Side-chain replacements in a nanobody against an actinomycete polyketide cyclase/dehydrase/lipid transport protein

Target sequence: MAVLNIHERSIPAQAEAVGELIDGLAGADDRLWPAPDWPRMRFDGPLAVGASGGHGPVRYQVVQYLPGRWVRFRFSAPRGFHGFHEFTVDPADGGSRLRHTIAMRLRGPARLTWPLAFRRLHDALLEEALDRAVRACGGAVATPARRSPYVRLLRLLVHR

Starting nanobody (VHH) sequence: QVQLVESGGGLVQAGGSLRLSCAASGRTSGLRSMGWFRQAQGKEREFVATIGLFLGTKYYTNSVKGRFTISRDDATNTVYLQMNSLKPEDTAIYYCAAAKPFHGGLSYNEKYYDYWGQGTQVTVSS

The site on this polyketide cyclase/dehydrase/lipid transport protein comprised helical residues (E16, A17, E20, L21, D23, G24, A136, C137), loop residues (Q14, G27, A28, D29, R31, P46, L47, P67) and the strand residue Y65. The starting binder met it mainly through CDR2. Residues are numbered sequentially along each chain, without an antibody numbering scheme. All structures and outcomes below were computed, and remain predictions untested by experiment. Each round was compared with the parent sequence, the best design up to that point.

Round 1. The replacements G52S and T57L (CDR2) and H103Y (CDR3) were made together. Binder G52 had grazed target E20, T57 had hydrogen-bonded to E20 and rested against D29, and H103 had brushed P67. The variant was predicted to improve binding and became the parent sequence. S52 supplied a hydrogen bond to target E20, L57 lay against D29 and R31, and Y103 remained peripheral. The binder backbone gained hydrogen bonds from L53 to E20 and G56 to R31, losing that from G56 to E20. Serine plausibly took over threonine's polar role, although no single replacement could be credited.

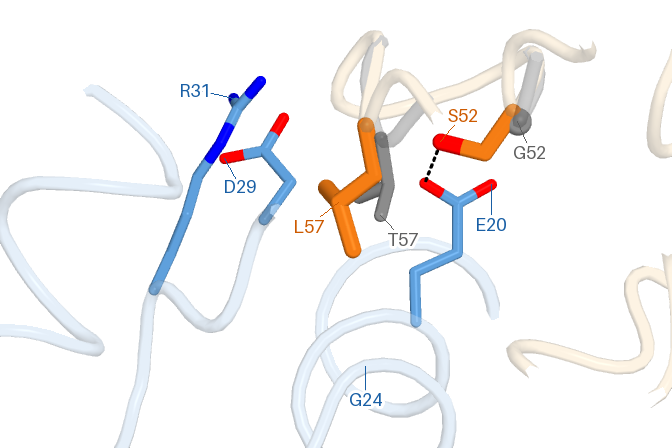
T57L and G52S near target E20, D29 and R31, with old side chains gray, new ones orange and target residues blue. The close-ups each come from a single predicted structure, whose polar contacts are dashed; the text goes by what most predictions agree on, which may be fewer bonds.

Round 2. Y59Q replaced a CDR2 tyrosine that lay against target G27 and A28. In the model, the variant associated about as readily as the parent sequence, which was retained. Q59 kept only a faint contact with A28, suggesting that the ring contributed little.

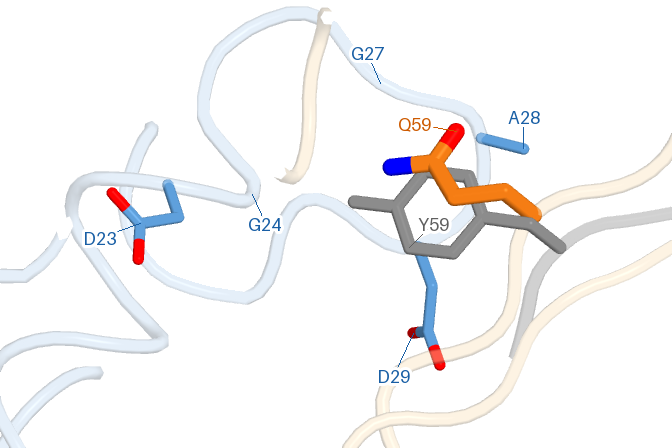
Y59Q beside target G27, A28 and D29.

Round 3. L57R exchanged the leucine resting on target D29 and R31 for arginine. This was expected to weaken the complex greatly and was discarded. The variant could not be placed reliably on the target. A long cation might have paired with D29, but repulsion from target R31 and the loss of nonpolar packing may have outweighed that.

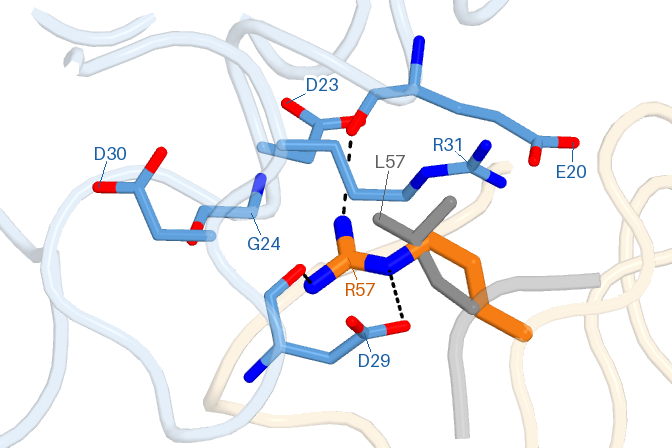
L57R near target E20, D29 and R31.

Round 4. F102E, G105D and L106F were combined in CDR3. Binder F102 had lain against target E20 and D23, G105 had skimmed D23 and P46, and L106 had rested on P46. Predicted binding fell sharply, with no dependable bound structure, and the parent sequence stood. Two new carboxylates near an acidic patch could have been repelled, but their effects were not separated from that of the bulkier F106.

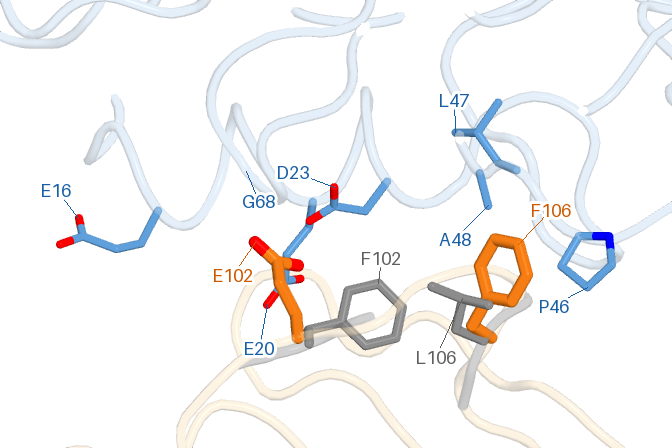
F102E and L106F, laid onto the earlier design's pose, near target E20, D23 and P46.

Round 5. R32M altered a CDR1 arginine that only just reached target E16 and E20. The variant was computed to associate about as well as the parent sequence and was not adopted. M32 settled against E16, so a long neutral side chain apparently sufficed here.

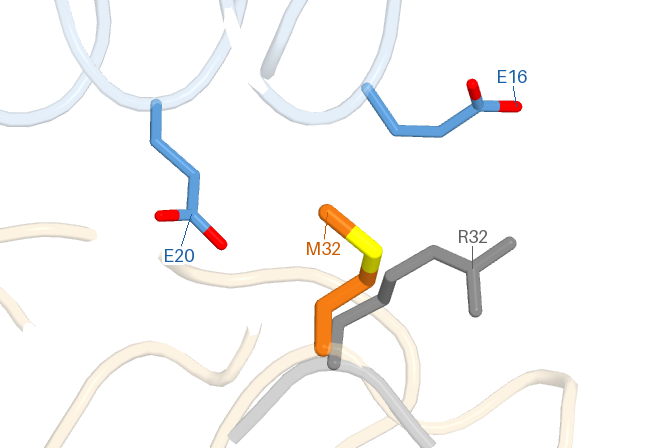
R32M beside target E16 and E20.

Round 6. F54S removed a CDR2 ring that covered target Q14, E16, A17 and E20, at a position whose backbone also hydrogen-bonded to E20. A much weaker complex was expected, and the replacement was dropped. No convincing binding mode emerged. Serine was probably too small and polar to cover A17 and the aliphatic parts of its neighbours.

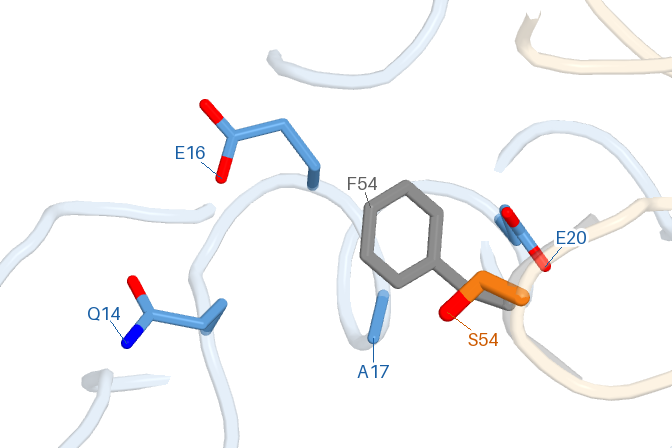
F54S near target Q14, E16, A17 and E20.

Round 7. Y59F removed the hydroxyl from the tyrosine lying on target G27 and A28. It did essentially nothing to predicted binding, and the parent sequence was kept. F59 lightly touched target D23, G24, G27 and A28, while binder R32 moved against E16. As with glutamine, the result suggested a tolerant position.

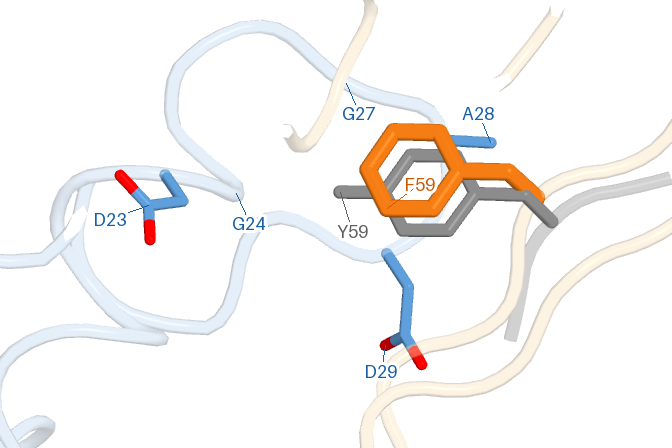
Y59F near target D23, G24, G27 and A28.

Round 8. L106S shortened the CDR3 side chain that rested on target P46. The variant was predicted to associate more readily and became the parent sequence. S106 only skirted target P46, L47 and A48, and binder R32 came to lie against E16. These contacts did not clearly explain the gain, although a small polar residue may have let the loop settle more easily.

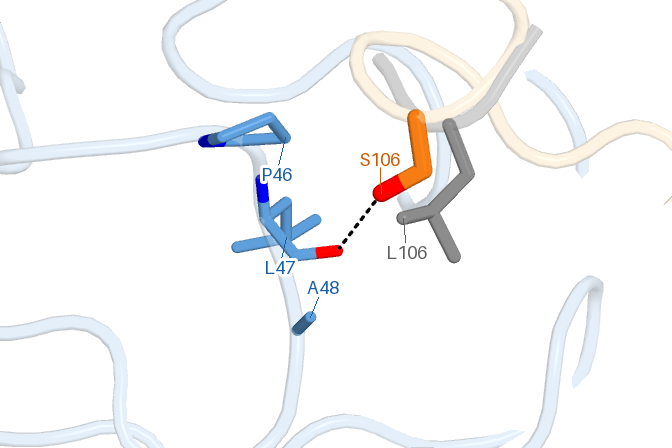
L106S beside target P46, L47 and A48.

Round 9. L57M put a more flexible nonpolar chain in place of the leucine on target D29 and R31. The complex was expected to be about as stable as before, and leucine was retained. M57 kept both contacts and also reached E20, while binder K58 no longer sat near the like charge of target R31. Methionine appeared to supply an equivalent nonpolar surface.

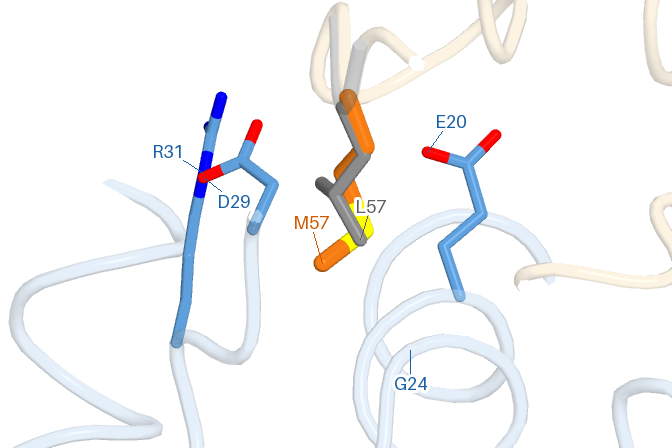
L57M near target E20, D29 and R31.

Round 10. L55Y replaced a CDR2 leucine nestled among target A17, E20, L21 and C137, with backbone hydrogen bonds to E20 and R31. Modelled binding was greatly reduced, and the variant was set aside. Its position on the target was left uncertain. The largely nonpolar recess was probably too tight for an aromatic ring.

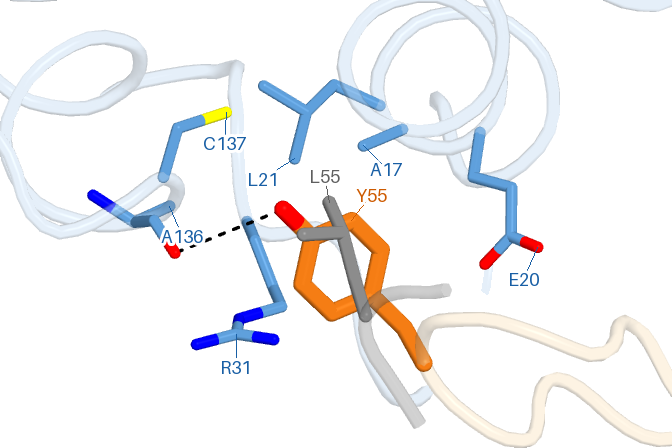
L55Y among target A17, E20, L21, R31, A136 and C137.

Round 11. L57E, F102Y and G105P were introduced together. Binder L57 had contacted target D29 and R31, F102 had covered E20 and D23, and G105 had lightly met D23 and P46. The variant was predicted to associate far less readily, gave no reliable complex and was not kept. Glutamate near target D29, an added hydroxyl at 102 or a proline-stiffened CDR3 could each have been responsible.

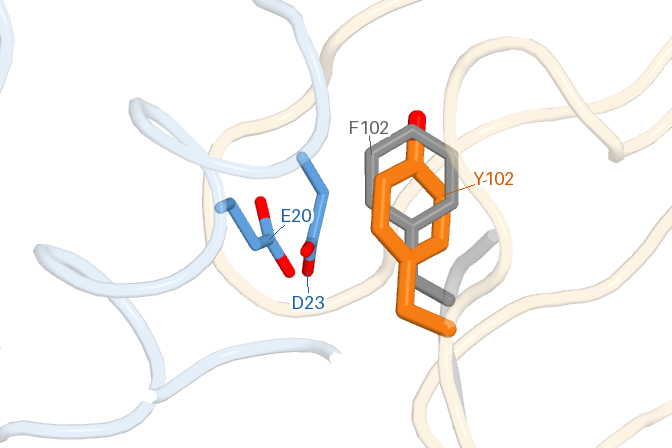
F102Y, laid onto the earlier design's pose, beside target E20 and D23.

Round 12. L55F placed a ring without a hydroxyl where leucine had met target A17, E20, L21 and C137. It was expected to weaken the complex markedly, and the parent sequence stood. F55 kept those contacts and its backbone hydrogen bonds, and also touched R31 and A136. However, binder R32 lost the salt bridge it had by then formed with target E16, and G56 lost its backbone hydrogen bond to R31. Together with L55Y, this suggested that aromatic bulk displaced the surrounding interface despite touching more of the target.

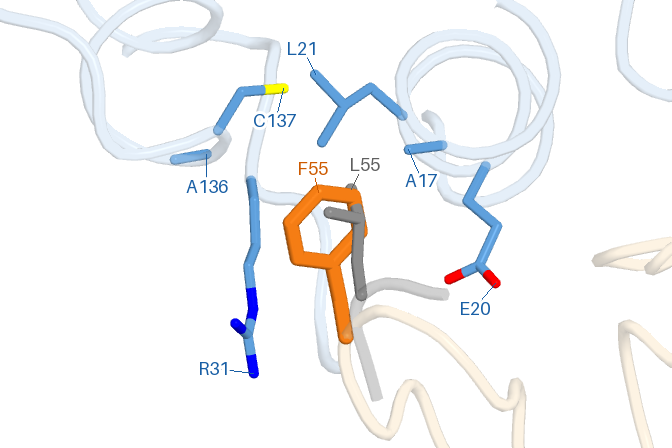
L55F among target A17, E20, L21, R31, A136 and C137.

Round 13. L57Q substituted an amide for the leucine against target D29 and R31. Predicted binding declined, and leucine stayed. Q57 preserved both contacts and added a hydrogen bond to the backbone of E20, while binder Y59 and S106 drew closer to target A28 and P46, respectively. The new bond may not have repaid the cost of stripping water from an amide, consistent with the better showing of leucine and methionine.

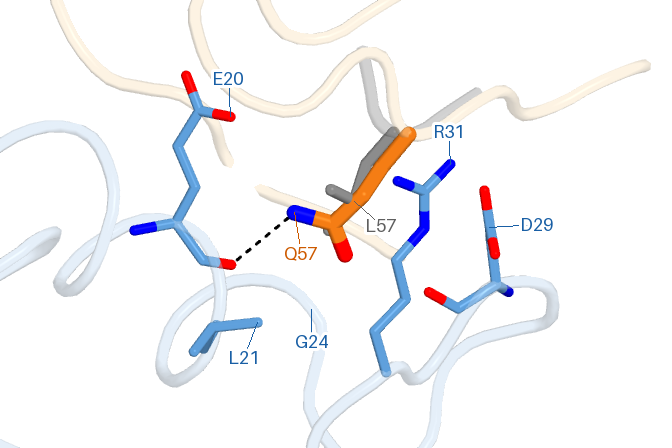
L57Q near target E20, D29 and R31.

Round 14. R32N shortened and neutralised the CDR1 arginine, which now lay against target E16 and formed a salt bridge with it. The variant was computed to associate much less readily and was rejected. No trustworthy bound arrangement was obtained. Because methionine had been tolerated in an earlier parent sequence, lost reach may have mattered more than lost charge.

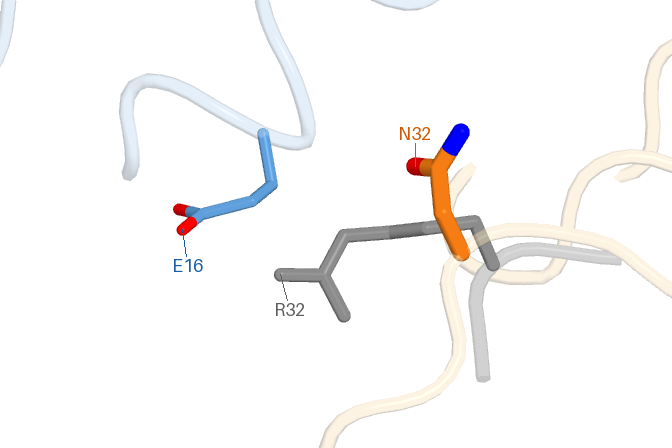
R32N beside target E16.

Round 15. P101N replaced a CDR3 proline that grazed target P67. It was expected to strengthen the complex and was carried forward. N101 made fuller contact with P67, and binder Y59 settled against target A28. Releasing the backbone constraint of proline may have allowed CDR3 to fit more closely.

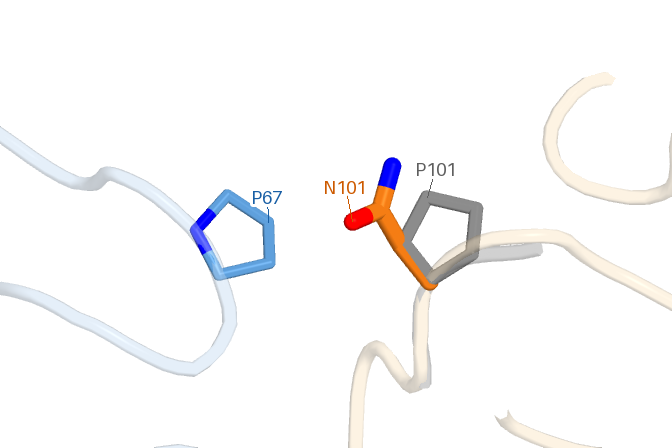
P101N beside target P67.

The best design overall carried G52S, T57L, P101N, H103Y and L106S. It was predicted to bind far better than the starting nanobody, with a confidently modelled interface.

Final sequence: QVQLVESGGGLVQAGGSLRLSCAASGRTSGLRSMGWFRQAQGKEREFVATISLFLGLKYYTNSVKGRFTISRDDATNTVYLQMNSLKPEDTAIYYCAAAKNFYGGSSYNEKYYDYWGQGTQVTVSS

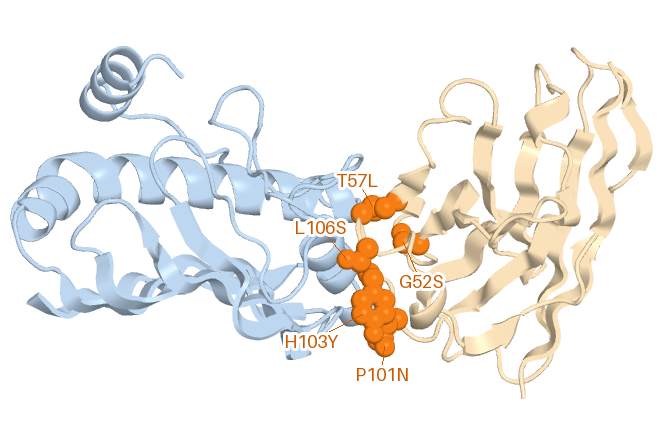
The whole final complex, with the target pale blue, the binder pale orange and side chains that differ from the start shown as orange spheres.

The predictions favored an interface carried by CDR2 and centred on target E20, which accepted hydrogen bonds from binder S52 and the backbone of residues 53 to 55. Further backbone bonds tied residues 55 and 56 to target R31, and K58 to D29. Position 54 favored phenylalanine over a small polar residue for covering target E16, A17 and E20. Position 55 favored leucine in the recess by L21 and C137, where both aromatic replacements fared poorly. Position 57 favored leucine or methionine over glutamine or arginine, even though its target neighbours were charged.

Around this core, the predictions favored a long side chain at binder position 32 to reach target E16, while position 59 was permissive. In CDR3 they favored asparagine over proline at 101 and serine over leucine at 106. The final model also placed F102 against target E20 and D23, Y103 against P67 and Y108 against P46, although none was tested alone. The changes to avoid were shrinking residues 32 or 54, enlarging residue 55 and putting an amide or a positive charge at 57. Acidic residues near the target's carboxylates also looked unfavorable, but were tried only alongside other replacements.